Design review of a minibinder against a YbhB/YbcL family protein

The target is a Raf kinase inhibitor-like protein of the YbhB/YbcL family, from the TACK group of archaea, and the sequence may cover just one domain. Its site is built mostly from loops, and the binder is a 65-residue helical protein.

Target sequence: MRFFRGGPSKEEVIDSLFKYPEILDVTSTAFEAEGRIPVKYTCDGEDINPEIRWSQPPENTASLMIIMYDPDAPIGYFIHWVIYDLPSNLQSIPEGISSREKRAELGRETRNDFGIYGYGGPCPPSGSEHRYYFIVLALDTFIGEEINDPVEAISKAREHIIGIGYIYGWYGR

Starting binder: SLKELVDAFKEALEEVQDDPEAKKELKEAIKEVVAALDEMKNDPDIDPDDRTVVAEAYLALKELV

Predicted complex (target, then binder):
Amino acid sequence: MRFFRGGPSKEEVIDSLFKYPEILDVTSTAFEAEGRIPVKYTCDGEDINPEIRWSQPPENTASLMIIMYDPDAPIGYFIHWVIYDLPSNLQSIPEGISSREKRAELGRETRNDFGIYGYGGPCPPSGSEHRYYFIVLALDTFIGEEINDPVEAISKAREHIIGIGYIYGWYGR
Amino acid sequence: SLKELVDAFKEALEEVQDDPEAKKELKEAIKEVVAALDEMKNDPDIDPDDRTVVAEAYLALKELV
């Protein structure tokens, strides 16, 4: 029974994104695909977003969204970052546009699962290693409104996805 | 563990779904735990090892009430 939530679960929403065409090649100068995320970008360091890059989106792209999440968190998926309404002509975001102390200017940010707006880095329990995915969505629309809840923002984006790409790294303490 | 606690509350709520008084009492108990977790997740001295699981448990239990 799903009436406790009033809508689709976090896991249903995020997992559904992988059913869309994989059309973006996503990389980072901060870490290699499936490699270790440097401490700089984690709760043990500066806790700022890494640089994320992607290949040229399709011509009908109106905006981009980035979702960072941990599928290995103890209770369920943990959303670390959602930034949306990124300009369609971008092919990267710089490191450090978002942190606990700084809101990004390039796009709109939701709350993350720590309860703050913007980026919160990897912070897994000691003795564990988790995967951290960065999904880039090419959307055929501009969302154009402030959305506080990350699941709501991703749910609205789903109706407009042209395609996706992603990279993941891991971090353990 | 907090995962076990979250699972126990979900299961208990399902068991009393047809008993409005028991459901109400259980939700009040959950609200007390949510308040404690809220305080922990906002504590600047929280152990980094607990940050994710406390925030996760808070969100999971808050959804039940």

The binder initially engages through helix 3. Its D49 pairs with target S126 and R173, R51 and T52 meet target C123, and T52, A55 and E56 gather around target F78. Binder E56 also reaches the target's A73 to G76 loop, and L59 rests against target D113.

All structures and binding outcomes here are computed, and none has been measured. Each trial is built on, and compared with, the current lead.

Trial 1. Binding after P48→N is predicted to be much stronger. The helix 3 proline only grazes target C123 and R173. Asparagine sits against target C43 and C123 and hydrogen bonds to D44 and the C43 backbone. A short polar amide seems well matched to this edge of the site, supplying bonds that proline's ring cannot. This variant becomes the current lead.

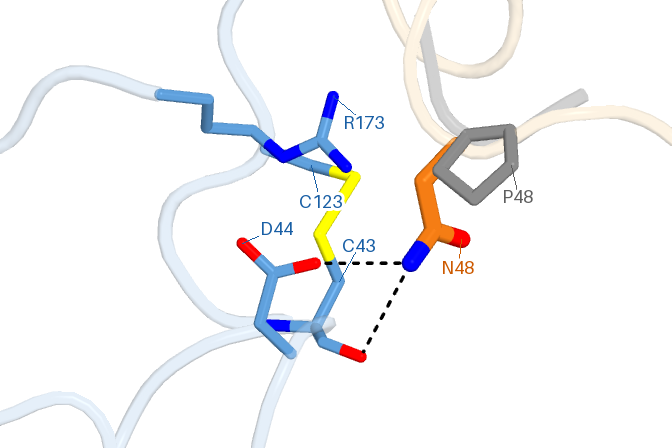
P48→N beside target C43, D44, C123 and R173, with the old side chain gray, the new one orange and target residues blue. Only one of the repeated predictions is pictured each time, with dashes for its possible hydrogen bonds; some don't hold up in repeat predictions, and the text doesn't count them.

Trial 2. Where E11→D is made, predicted affinity is preserved. Neither acid at this helix 1 position keeps up a contact with the target, so shortening the side chain has little to disturb. The swap is not kept.

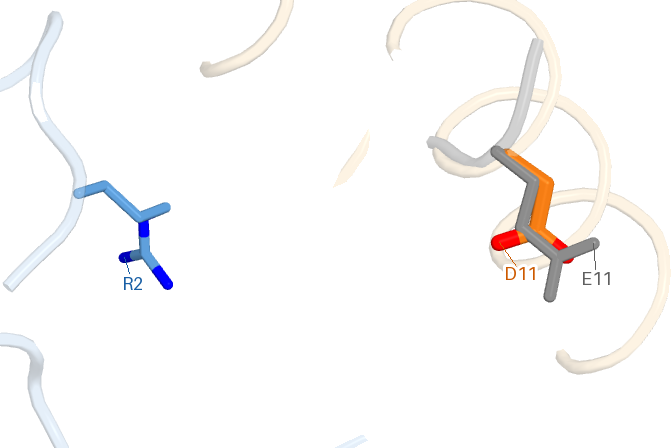
E11→D, shown with target R2.

Trial 3. The E56→M/A60→M variant reduces predicted binding. In helix 3, M56 stays against target A73, I75 and F78 and adds P74, but loses glutamate's hydrogen bonds to the I75 and G76 backbone. M60 leans on target I75, which alanine only brushes, while binder D49 loses its bond to the S126 backbone. The added nonpolar contact brings no net benefit, though neither swap can be blamed alone. Both are dropped.

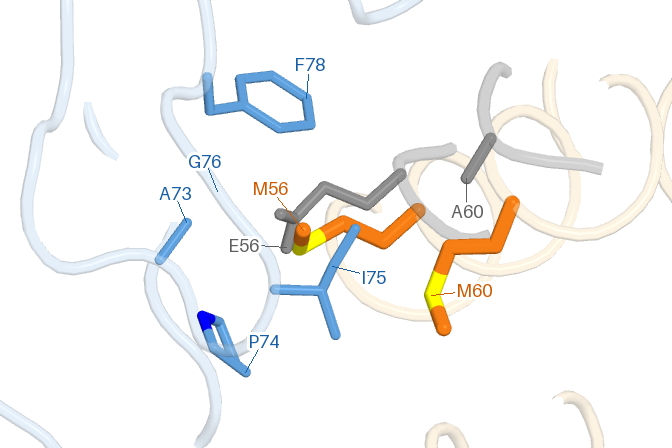
E56→M/A60→M with target A73, P74, I75, G76 and F78.

Trial 4. For D49→Y/T52→E, computed binding is far weaker than that of the current lead. In the lead, D49 forms a salt bridge with target R173 and hydrogen bonds to S126, while T52 touches F78 and bonds to the C123 backbone. The variant cannot be placed reliably on the target. Tyrosine removes the charge and glutamate adds length and charge near an aromatic ring, so either could be responsible.

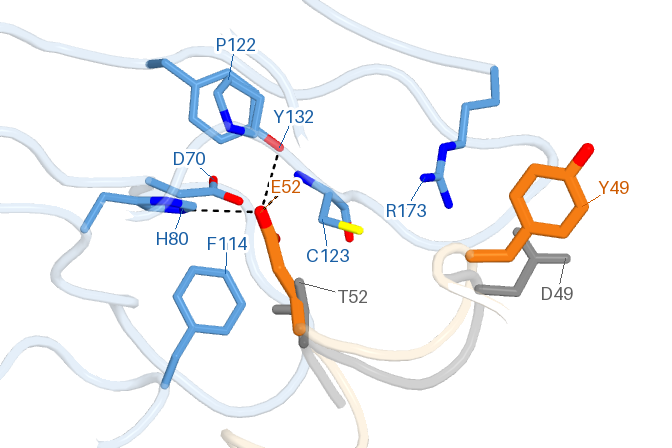
D49→Y/T52→E with target D70, H80, F114, P122, C123, Y132 and R173.

Trial 5. Binding after K10→L is expected to be about the same. This helix 1 position of the binder has no lasting target contact as lysine or leucine, so the new hydrophobic side chain appears to find no partner. The lead keeps lysine.

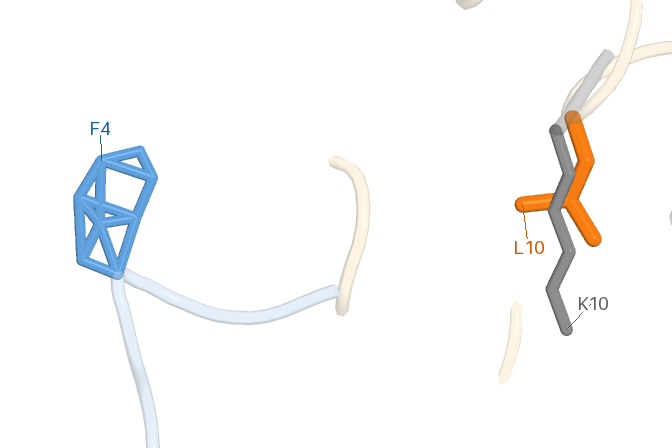
Binder K10→L, shown with target F4.

Trial 6. Where K41→R/R51→K is made, modelled affinity climbs. In helix 2, K41 only skims target F114 and G115, whereas arginine hydrogen bonds to the F114 backbone. In helix 3, K51 keeps the contact with target C123 and no longer shows R51's close approach to the positively charged target R100. The new bond, reduced repulsion or both could explain the gain. Both swaps join the current lead.

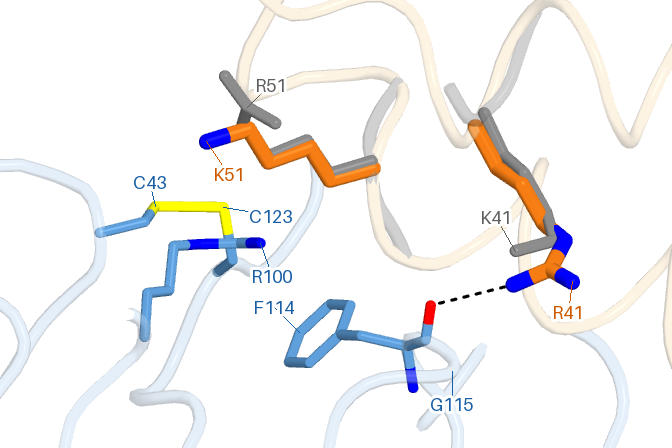
K41→R/R51→K with target C43, R100, F114, G115 and C123.

Trial 7. L59→F sharply reduces predicted binding. Leucine, late in helix 3, lies against target D113, and phenylalanine keeps that contact while also reaching G115. The contacts alone do not explain the loss, although a rigid ring may fit this loop less well than leucine does. L59 stays.

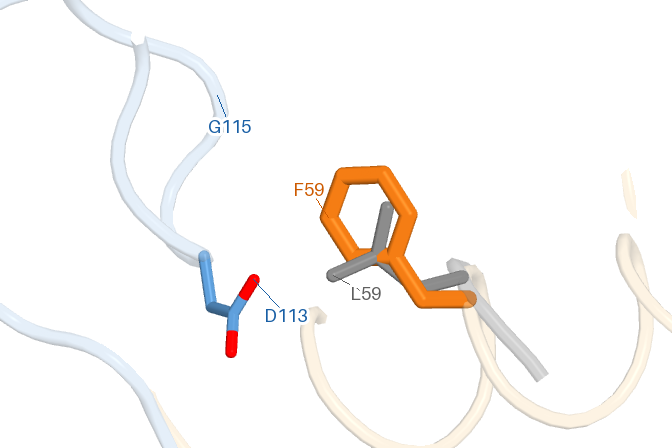
L59→F with target D113 and G115.

Trial 8. The N48→Q variant is predicted to bind far more weakly than the current lead. Glutamine still touches target C43 and C123 and bonds to the C43 backbone, but the hydrogen bond to D44 is gone. Both side chains end in an amide, so the extra methylene probably puts that group out of position to serve both partners. N48 stays.

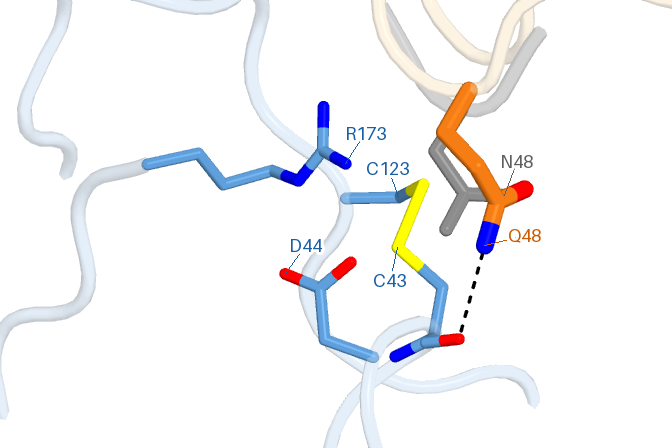
N48→Q with target C43, D44, C123 and R173.

Trial 9. Binding after R41→I/A55→E is computed to be much weaker, and the model finds no dependable arrangement for the complex. Isoleucine cannot make R41's side-chain hydrogen bond to the target F114 backbone. Glutamate brings a charge to where A55 nestles against target F78 and F114, a likely poor home for it. The two effects cannot be separated, and neither swap is kept.

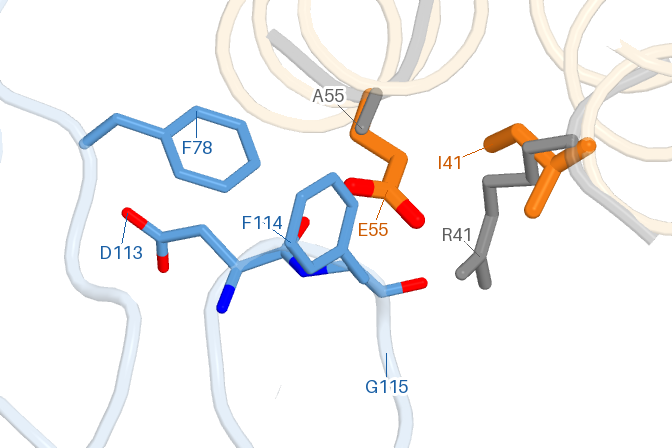
R41→I/A55→E laid onto the earlier design's pose, with target F78, D113, F114 and G115.

Trial 10. Where L59→E is made, predicted affinity falls steeply. The binder's position becomes too uncertain to read new contacts from. Leucine's neighbor is target D113, so a plausible cause is that glutamate replaces a snug nonpolar contact with one acid facing another. The lead is unchanged.

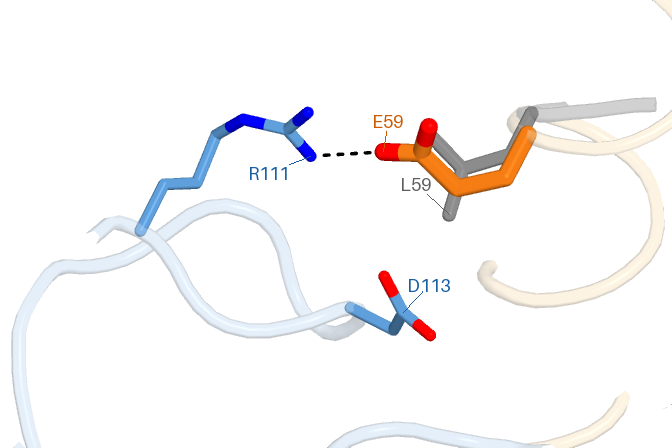
L59→E with target R111 and D113.

Trial 11. The N48→Y/E56→I variant greatly reduces modelled binding and leaves no trustworthy docking geometry. Tyrosine is much larger than the asparagine that bridges target C43 and D44. Isoleucine is branched and cannot make E56's bonds to the target I75 and G76 backbone. Position 48 is already sensitive to a smaller change, but isoleucine may contribute too. Both are set aside.

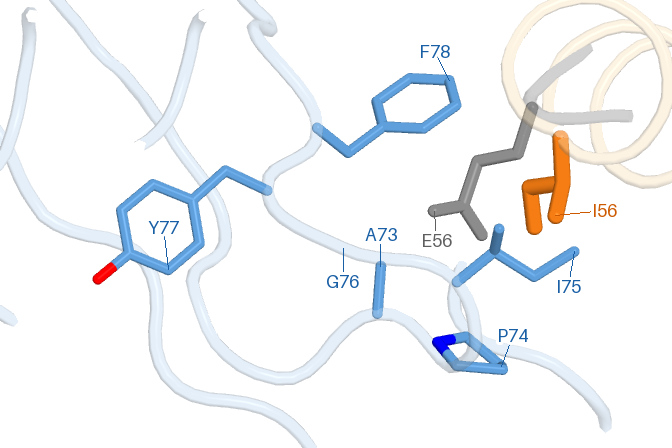
The E56→I swap with target A73, P74, I75, G76, Y77 and F78.

Trial 12. For E56→M/L59→I, predicted binding is weaker than that of the current lead. M56 lies along target A73, I75, G76 and F78 without glutamate's backbone bonds, and I59 still meets target D113. Methionine at 56 has now appeared in two weaker variants, which casts suspicion on it, but each carries a second swap. Neither swap is adopted.

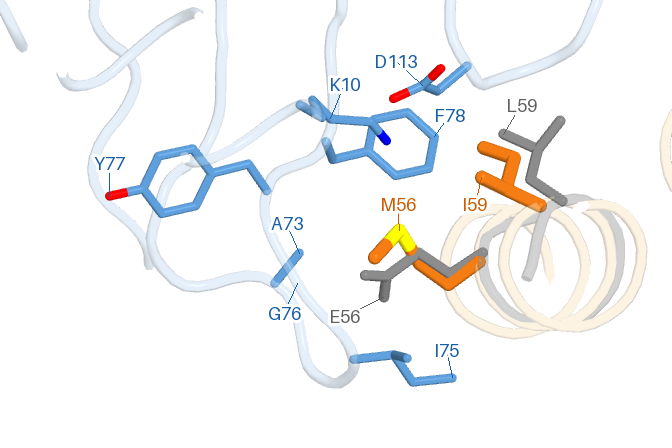
E56→M/L59→I with target K10, A73, I75, G76, Y77, F78 and D113.

Trial 13. Binding after N48→L/E56→I is expected to be far weaker, with no reliable placement of the binder. Leucine is close to asparagine in size but cannot hydrogen bond to target C43 or D44 through its side chain, which suggests that filling the space is not enough. Because isoleucine again replaces E56 beside the target I75 loop, this remains an inference. The lead stands.

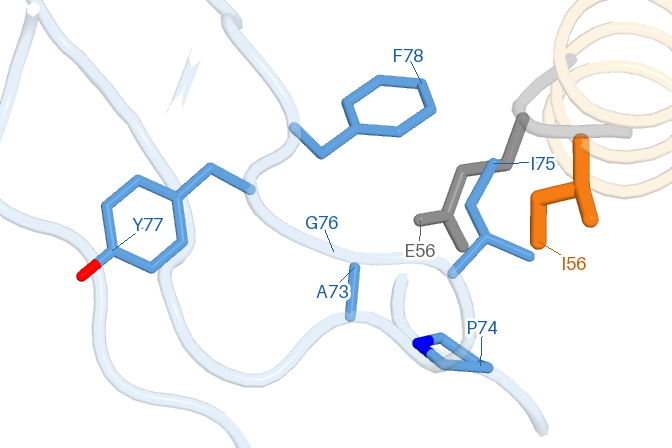
The E56→I swap beside target A73, P74, I75, G76, Y77 and F78.

Trial 14. Where D49→H is made, computed affinity drops heavily, and the complex no longer has a well-defined geometry. Aspartate bonds to the target S126 backbone and pairs with R173. Histidine is larger and has no negative charge to offer that arginine. This single swap supports a need for a compact acid here, in line with the tyrosine variant in trial 4. D49 stays.

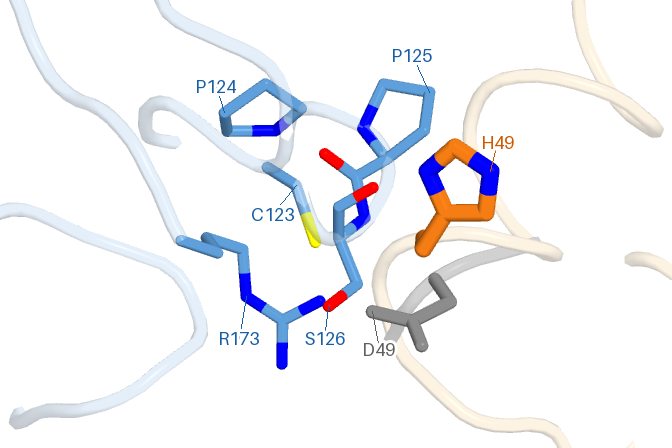
D49→H laid onto the earlier design's pose, with target C123, P124, P125, S126 and R173.

Trial 15. The A55→M/E56→F variant cuts predicted binding severely, and its position on the target is unresolved. In the lead, these neighbors both touch target F78, with A55 also against F114 and E56 along the I75 loop. Adding bulk at both may crowd the helix away from the surface, though the share of each swap is unknown. Both are discarded.

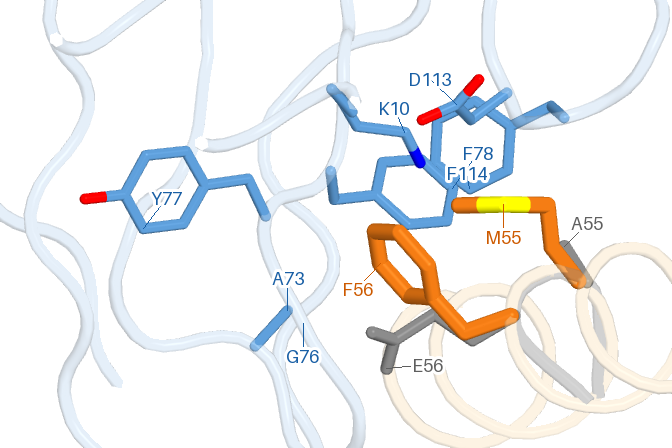
A55→M/E56→F laid onto the earlier design's pose, with target K10, A73, G76, Y77, F78, D113 and F114.

Trial 16. The E56→G variant is predicted to bind more strongly than the current lead. Glycine gives up glutamate's hydrogen bonds and only brushes target I75 and F78. Elsewhere, binder V6 gains contact with I75, and K51 with target F114. Removing the side chain may let the helices settle closer. The glutamate bonds are thus dispensable in the model, and the earlier variants here may have suffered more from bulk or their partner swaps. G56 joins the current lead.

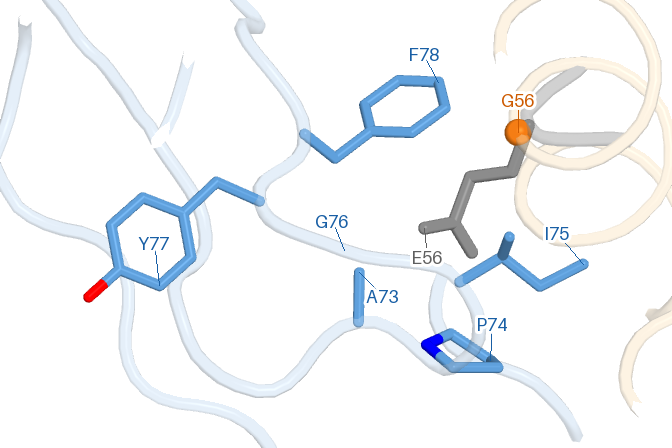
E56→G with target A73, P74, I75, G76, Y77 and F78.

Trial 17. Binding after A57→F/L59→Y is modelled as much weaker. In helix 3, F57 presses on target I75, which alanine hardly reaches, and Y59 keeps the contact with target D113. In helix 1, L2 gains contact with I75 as K3 loses it, suggesting a shifted fit. The result echoes phenylalanine at 59, but the ring at 57 may also matter. Neither is kept.

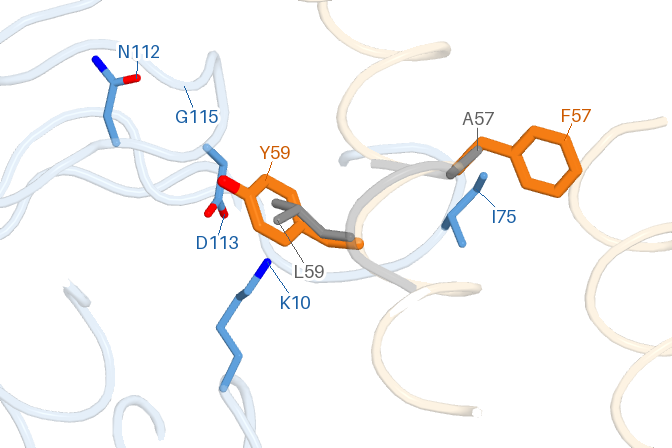
A57→F/L59→Y with target K10, I75, N112, D113 and G115.

Trial 18. Where K51→F/L59→R is made, predicted affinity falls a long way, and no credible bound arrangement emerges. Phenylalanine replaces a flexible lysine that lies against target F114 and C123. Arginine could in principle pair with target D113, but any such benefit is not evident in this combination. Either side chain may fit poorly, and the lead keeps K51 and L59.

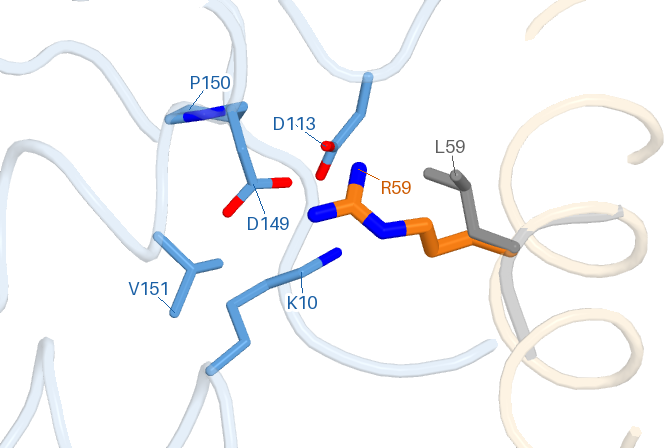
The L59→R swap laid onto the earlier design's pose, with target K10, D113, D149, P150 and V151.

Trial 19. The K3→R/N48→D variant markedly reduces computed binding. In helix 1, R3 touches target I75 as lysine does. D48 still sits against target C43 and C123, but loses asparagine's hydrogen bonds and puts a negative charge near D44. Binder K51 also loses contact with C123. The aspartate is the likelier cause, since it cannot donate those bonds, although it is not tested alone. Both swaps are dropped.

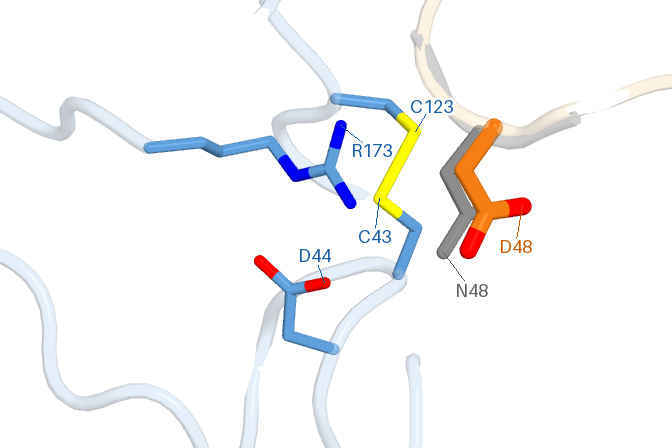
The N48→D swap with target C43, D44, C123 and R173.

The best design overall is the lead from trial 16, carrying K41→R/P48→N/R51→K/E56→G. It is predicted to bind far more strongly than the starting binder, with a confidently modelled interface.

Final binder: SLKELVDAFKEALEEVQDDPEAKKELKEAIKEVVAALDEMRNDPDIDNDDKTVVAGAYLALKELV

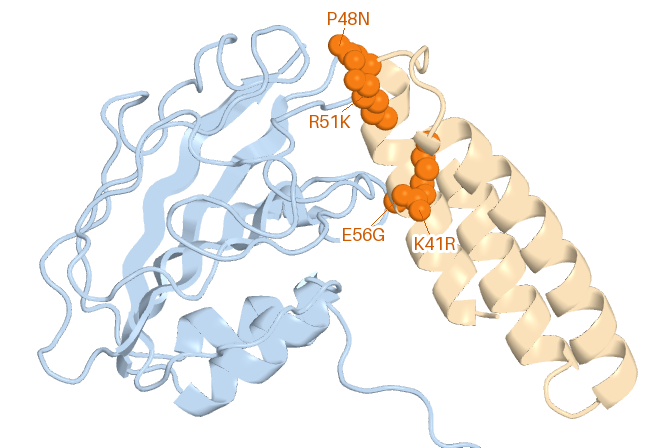
The final complex, with the target pale blue, the binder pale orange and side chains that differ from the start as orange spheres.

The predictions favor a binder anchored by short polar side chains at the start of helix 3. Asparagine at 48 bonds to target C43 and D44, and aspartate at 49 engages S126 and R173. T52 adds a bond to the C123 backbone, though it is never varied alone. Arginine at 41 and lysine at 51, favored as a pair, meet the target around F114 and C123.

Further along, the predictions favor a close fit with little bulk: alanine at 55 against target F78, glycine at 56, and leucine at 59 against D113. Binder K3, V6 and V53 cover target I75, while the swaps tried at binder positions 10 and 11 make little difference. The changes to avoid are lengthening the amide at 48, losing the acid at 49, and putting a ring or an acid at 59. On evidence from paired swaps only, an acid or hydrophobe at 48 and large side chains at 55 to 57 also look unfavorable.